User: The target is the RelE/StbE replicon stabilization toxin. The site is largely helical, with exposed hydrophobic side chains lying among acidic and basic ones. How can a nanobody cover the greasy surface while accommodating the charges around it?

Target sequence: MRHSFEVSKSLEKEMEKLQKKNKRRFEALLSKMGEILDNPYHFKPLRHDMKGLRRVHIDKSFVLVFEIVEAENKVIFWDIAHHDDIYK

Starting nanobody: QWQLVESGGGLVQAGGSLRLSCTASGRTLSNYLIGWYRQTAGNEREWVAFIFPNGGSIYADSVKGRFTISRDNAKNTVYLQMNSLKPEDTAVYYCARVDYDDDDDTVYKYWGQGTPVTVSS

Reply: The starting design lays Phe50, Phe52 and Ile58 of CDR2 over the area around target Leu30, while CDR3 meets the charged target residues Arg24, Glu27 and Lys32. Numbering is sequential along each chain, not an antibody scheme. All structures and effects discussed here come from computation, not from experiment. Each variant is compared with the reference, the best design up to that point.

User: What happens with phenylalanine 52 to leucine plus isoleucine 58 to methionine?

Reply: The pair is predicted to be damaging. In the reference, Phe52 rests against target Phe5, Leu30, Met33, Gly34 and Leu37, and binder Ile58 shares Phe5 and Leu30. The variant cannot be placed reliably, so its contacts are unknown, and neither edit can be blamed alone.

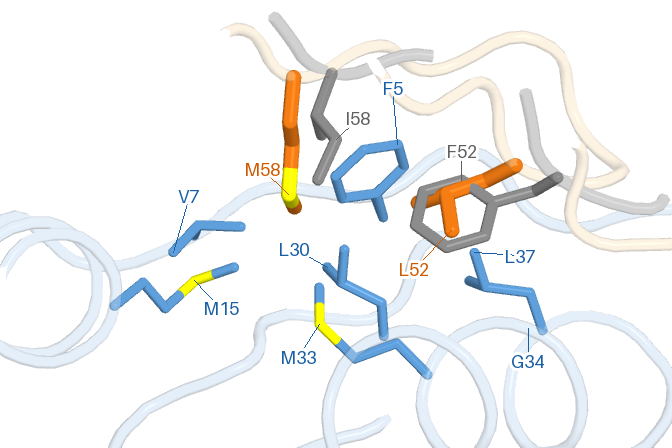
Phenylalanine 52 to leucine and isoleucine 58 to methionine, with old side chains gray, new ones orange, and target residues including Phe5, Leu30 and Met33 blue. Only one of the repeated predictions is pictured each time, with dashes for its possible hydrogen bonds; the text counts only contacts that most of the models share.

User: And valine 98 to isoleucine with aspartate 105 to tyrosine?

Reply: This variant is a far better predicted binder and becomes the reference. In CDR3, Asp105 forms a salt bridge and a backbone hydrogen bond with target Arg24, whereas Tyr105 lies against target His57, Ile58, Asp59 and Lys60. Its broad ring probably suits that strand and the adjoining loop. Val98 contacts target Glu27, while Ile98 only grazes Glu27 and Ser31. Binder Tyr100 also gains contact with target Glu35. This comparison cannot divide the credit between the edits.

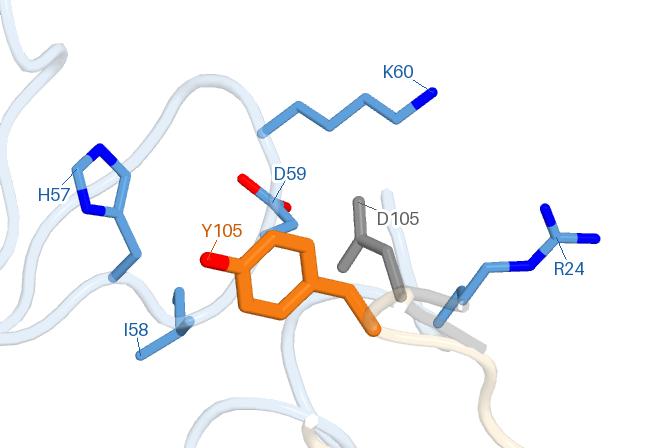
Aspartate 105 to tyrosine, with target Arg24 and His57 through Lys60.

User: What about phenylalanine 52 to leucine with valine 107 to arginine?

Reply: Together they are predicted to destabilize the complex greatly. Val107 in CDR3 normally nestles against target Arg24, Glu27 and Ala28. A long, charged replacement may fit badly there, and leucine may underfill the Phe52 site, but no dependable model of the complex emerges to confirm either idea.

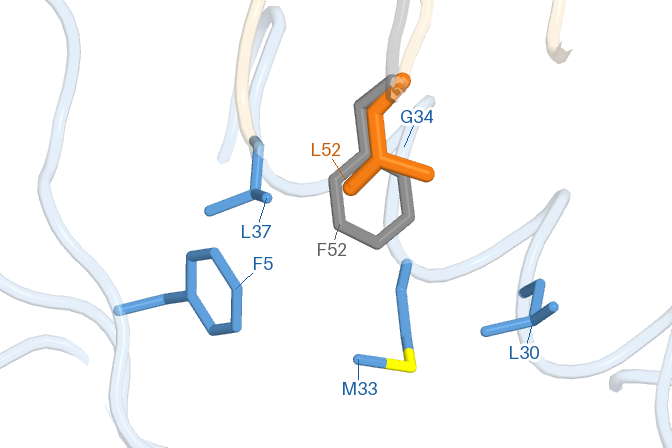
Phenylalanine 52 to leucine, overlaid on the reference pose near target Phe5, Leu30 and Leu37.

User: How does glycine 56 to aspartate fare alongside tyrosine 105 to aspartate?

Reply: It gives a far poorer predicted binder. Gly56 in CDR2 just brushes target Phe5, so that edit puts a charge near a hydrophobic ring, while the other removes the tyrosine from the target strand. Either could matter, and the variant's placement is too uncertain to describe new contacts.

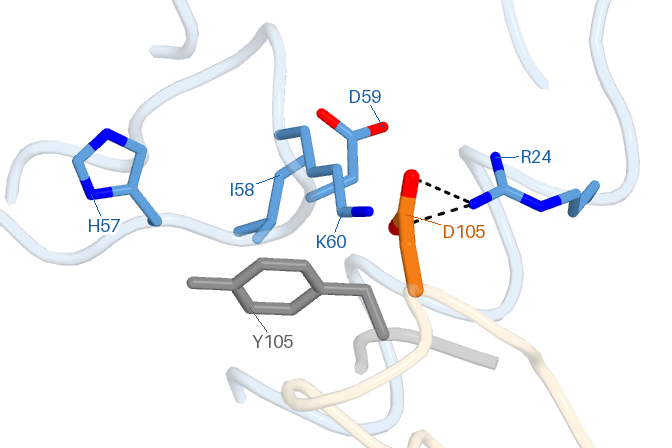
Tyrosine 105 to aspartate, shown with target Arg24, His57, Ile58, Asp59 and Lys60.

User: What does aspartate 102 to tyrosine do?

Reply: It is predicted to be tolerated, with no real change, so the reference stays. Asp102 in CDR3 pairs with target Lys32 but sits near the like charge of Glu35. Tyrosine gives up both attraction and repulsion and leans on Glu35. Binder Tyr100 loses its own Glu35 contact, and Phe50 picks up target Phe26. These gains and losses plausibly cancel.

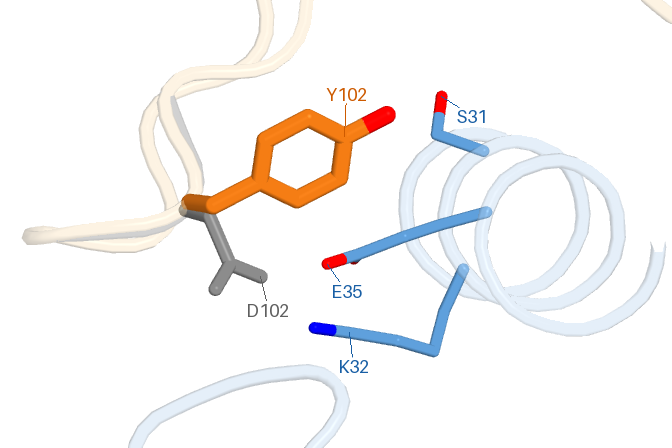
Aspartate 102 to tyrosine beside target Ser31, Lys32 and Glu35.

User: And phenylalanine 52 to methionine by itself?

Reply: That edit is predicted to be severely damaging. Methionine still reaches target Phe5, Met33 and Gly34, but lets go of Leu30 and Leu37. Elsewhere, binder Tyr100 and Val107 lose contact with target Glu35 and Arg24 respectively, although Phe50 gains Phe26. Hydrophobicity alone seems insufficient: a thin, flexible chain covers less of this patch than a flat ring.

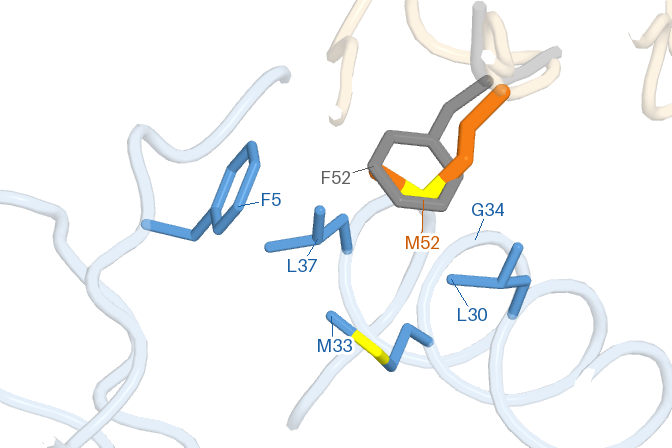
Phenylalanine 52 to methionine among target Phe5, Leu30, Met33, Gly34 and Leu37.

User: What comes of tyrosine 32 to histidine?

Reply: It is predicted to be advantageous and is carried into the reference. Neither residue at this CDR1 position keeps a steady contact with the target. Framework Trp47 gains contact with target Glu16, so the effect may be indirect, but the contacts do not really explain it.

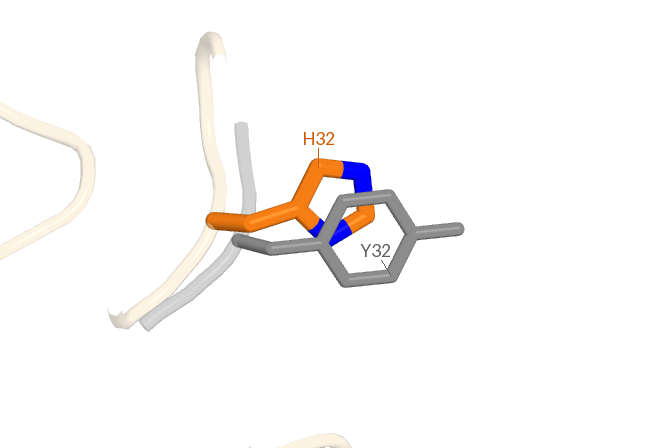
Tyrosine 32 to histidine, with no target residue near enough to draw.

User: How about phenylalanine 52 to tyrosine with tyrosine 100 to leucine?

Reply: This is a much poorer predicted binder. In the reference, Tyr100 of CDR3 lies along target Ala28, Ser31, Lys32 and Glu35 and hydrogen bonds to the backbone of target Ile58. A leucine side chain cannot make that bond, and tyrosine at 52 brings a hydroxyl to a hydrophobic patch. Both are possible causes, though the variant has no trustworthy pose.

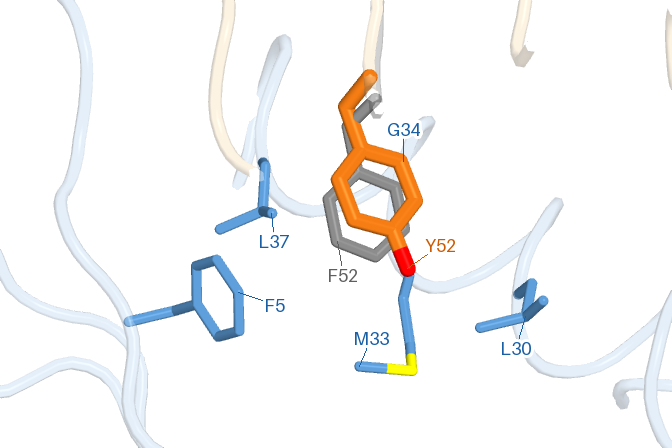
Phenylalanine 52 to tyrosine, superimposed on the reference pose by target Phe5, Met33 and Leu37.

User: What if the only edit is tyrosine 105 to aspartate?

Reply: It is predicted to destabilize the complex sharply. Aspartate recovers its salt bridge and backbone hydrogen bond with target Arg24, but of the four target residues under the ring it touches only Asp59. Binder Tyr100 also loses target Glu35. Because Ile98 remains, this isolates position 105 and suggests that covering the strand is worth more than an ion pair, which must compete with water.

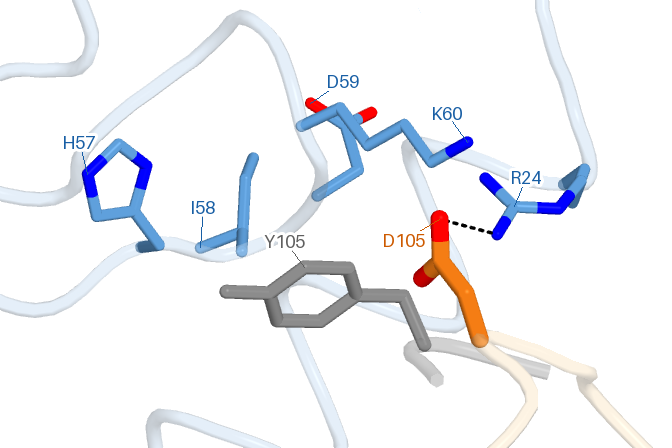
Tyrosine 105 to aspartate amid target Arg24 and His57 through Lys60.

User: What about aspartate 102 to lysine together with lysine 109 to aspartate?

Reply: These CDR3 edits are predicted to stabilize the complex, and both join the reference. Lys109 pairs with target Glu27, while Asp109 bridges to both Lys23 and Arg24, despite remaining against the negative Glu27. Lys102 scarcely reaches target Lys32 and Glu35, dropping aspartate's salt bridge and its repulsion. Framework Glu44 and Arg45 lose their hold on target Lys23. The new double salt bridge may outweigh these losses, but neither edit is tested alone.

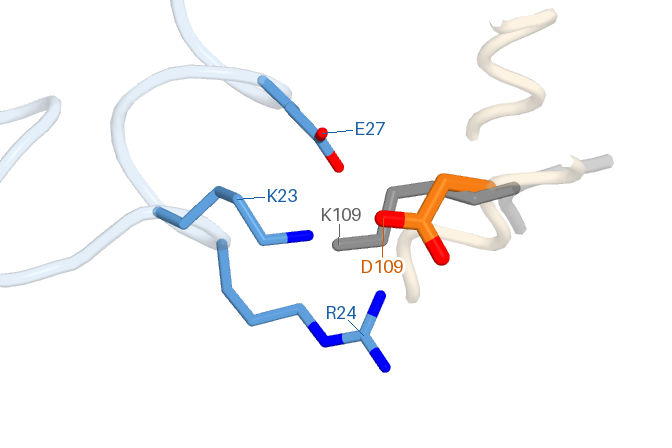
Lysine 109 to aspartate next to target Lys23, Arg24 and Glu27.

User: And tyrosine 105 to phenylalanine?

Reply: The edit is predicted to be tolerated, essentially neutral, and the reference keeps tyrosine. Phenylalanine covers the same target stretch, His57 through Lys60. The ring therefore appears to do the work, with little help from the hydroxyl.

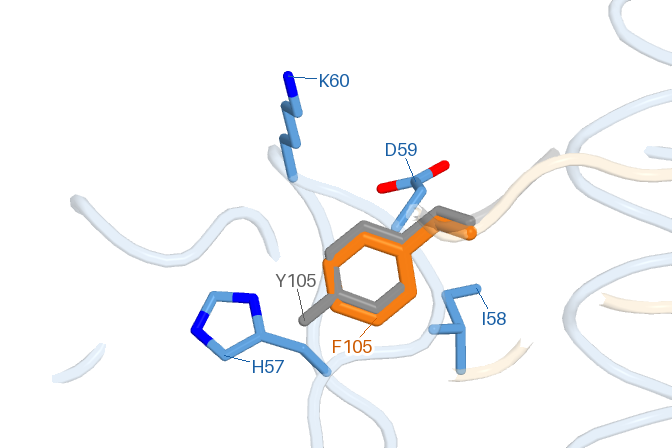
Tyrosine 105 to phenylalanine against target His57, Ile58, Asp59 and Lys60.

User: What does valine 107 to arginine do alone?

Reply: It is predicted to be highly damaging. Arginine gains a salt bridge with target Glu27 but forfeits valine's close fit against Arg24, Glu27 and Ala28, and the backbone hydrogen bond to Arg24. Binder Trp47 also loses target Glu16, and Tyr100 loses Lys32. A compact side chain probably lets CDR3 sit close to the helix, which a matching charge cannot make up for.

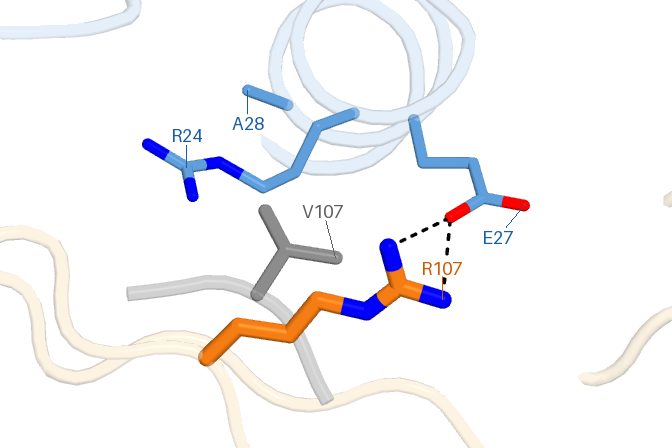
Valine 107 to arginine near target Arg24, Glu27 and Ala28.

User: How do phenylalanine 50 to tryptophan and tyrosine 100 to tryptophan fare?

Reply: They make a far poorer predicted binder. In the reference, Phe50 touches target Leu30, and Tyr100 links the helix at Ala28, Ser31 and Lys32 to the backbone of target Ile58. The larger rings may crowd either place, but without a credible pose that remains a guess.

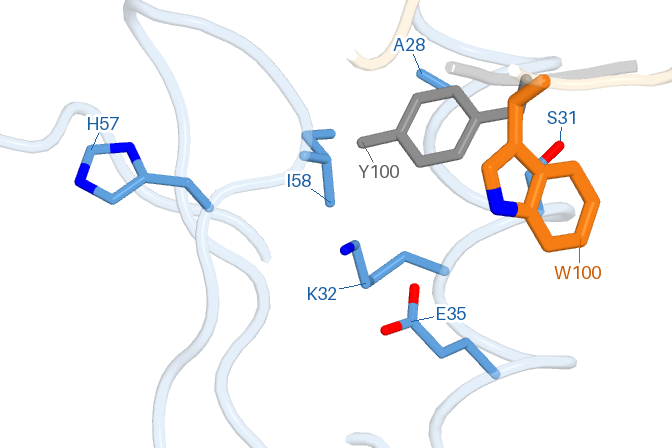
Tyrosine 100 to tryptophan, laid onto the reference pose with target residues including Ala28, Lys32 and Ile58.

User: What about phenylalanine 52 to methionine with lysine 102 to proline?

Reply: The combination is predicted to destabilize the complex. Met52 retains only target Met33 from the patch that phenylalanine covers, while Pro102 settles against target Glu35, which lysine only skims. The lost coverage echoes the earlier methionine variant, although proline's own effect on the loop is not separated out.

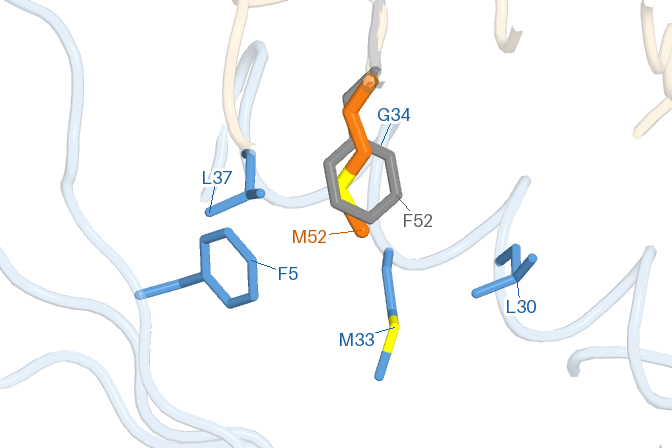
Phenylalanine 52 to methionine, with target Phe5, Leu30, Met33, Gly34 and Leu37.

User: And isoleucine 98 to methionine plus tyrosine 105 to leucine?

Reply: This variant is a poorer predicted binder. Met98 touches target Glu27 just as isoleucine does in the reference, though binder Asp109 no longer rests on that residue. Leu105 keeps target His57, Ile58 and Asp59 but misses Lys60. Leucine's shorter reach is a plausible cause, but methionine may contribute.

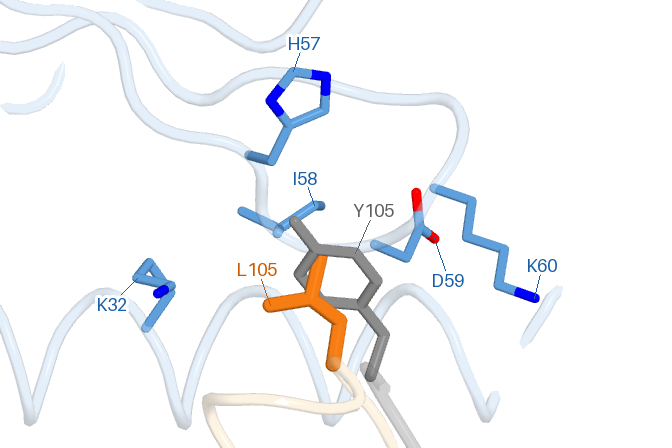
Tyrosine 105 to leucine beside target Lys32 and His57 through Lys60.

User: What happens with phenylalanine 52 to asparagine?

Reply: It is predicted to be very damaging. The variant finds no convincing position on the target. A small polar amide presumably cannot replace a ring spanning target Phe5, Leu30, Met33, Gly34 and Leu37, where the side chains offer it no good hydrogen bond partner.

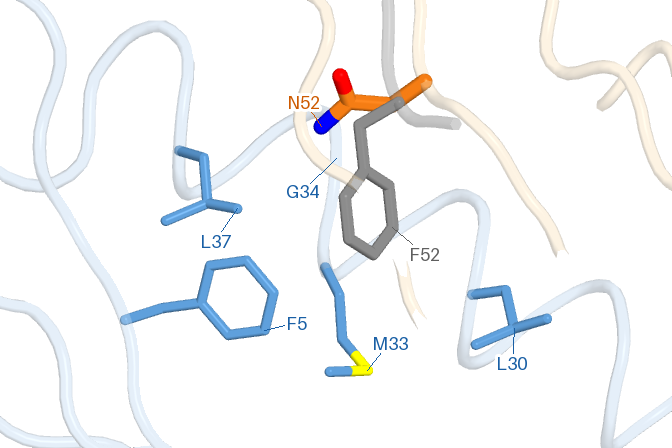
Phenylalanine 52 to asparagine, with target residues including Phe5, Leu30 and Leu37.

User: How about isoleucine 58 to tyrosine with tyrosine 108 to glycine?

Reply: These edits are predicted to destabilize the complex strongly. Binder Ile58 touches target Phe5 and Met15 in the reference. Tyrosine keeps both, adds Val7 and Glu12, and hydrogen bonds to Glu12. However, the nanobody shifts, and its Trp47 loses both packing and a hydrogen bond with target Glu16. Position 108 has no lasting target contact either way, but glycine might loosen CDR3. Either edit could be responsible, and extra local contacts evidently need not improve the whole interface.

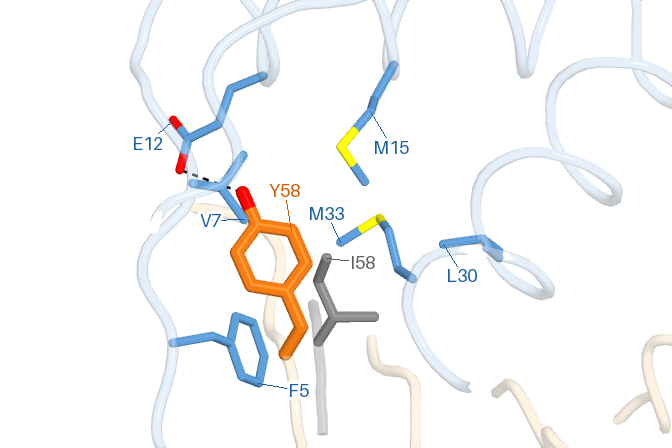
Isoleucine 58 to tyrosine near target Phe5, Val7, Glu12 and Met15.

User: Which design comes out best overall?

Reply: It is the current reference, a far better predicted binder than the start, with a confidently modelled interface. It carries tyrosine 32 to histidine, valine 98 to isoleucine, aspartate 102 to lysine, aspartate 105 to tyrosine and lysine 109 to aspartate.

Final nanobody: QWQLVESGGGLVQAGGSLRLSCTASGRTLSNHLIGWYRQTAGNEREWVAFIFPNGGSIYADSVKGRFTISRDNAKNTVYLQMNSLKPEDTAVYYCARIDYDKDDYTVYDYWGQGTPVTVSS

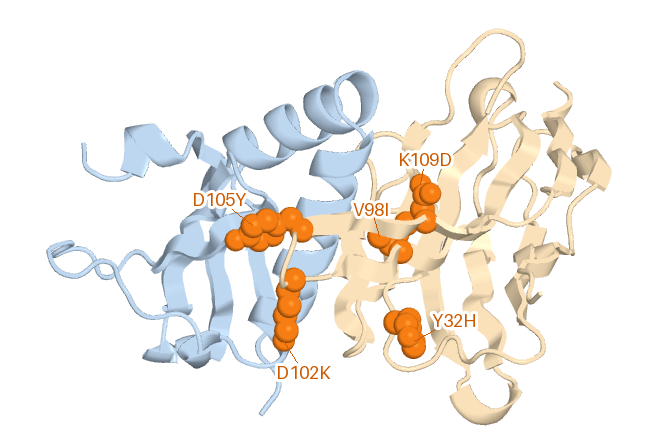
The whole final complex, with the target pale blue, the binder pale orange, and side chains that differ from the start as orange spheres.

User: So what does this target want from a binder?

Reply: The predictions favor two aromatic anchors and a compact contact on the helix. Binder Phe52 covers the hydrophobic patch around target Leu30 and Met33, tyrosine or phenylalanine at 105 covers target His57 through Lys60, and Val107 fits against target Arg24, Glu27 and Ala28. Single edits support all three.

With less certainty, because the evidence comes from paired edits, they favor keeping binder Phe50, Ile58 and Tyr100, and placing aspartate at 109 near target Lys23 and Arg24, together with lysine at 102. Position 102 otherwise looks permissive, and histidine at 32 is favored for no clear structural reason.

The predictions argue against methionine or asparagine at 52, and every variant lacking Phe52 fares worse. They also disfavor trading close packing for a salt bridge, as with aspartate at 105 or arginine at 107, even on a surface this rich in charge.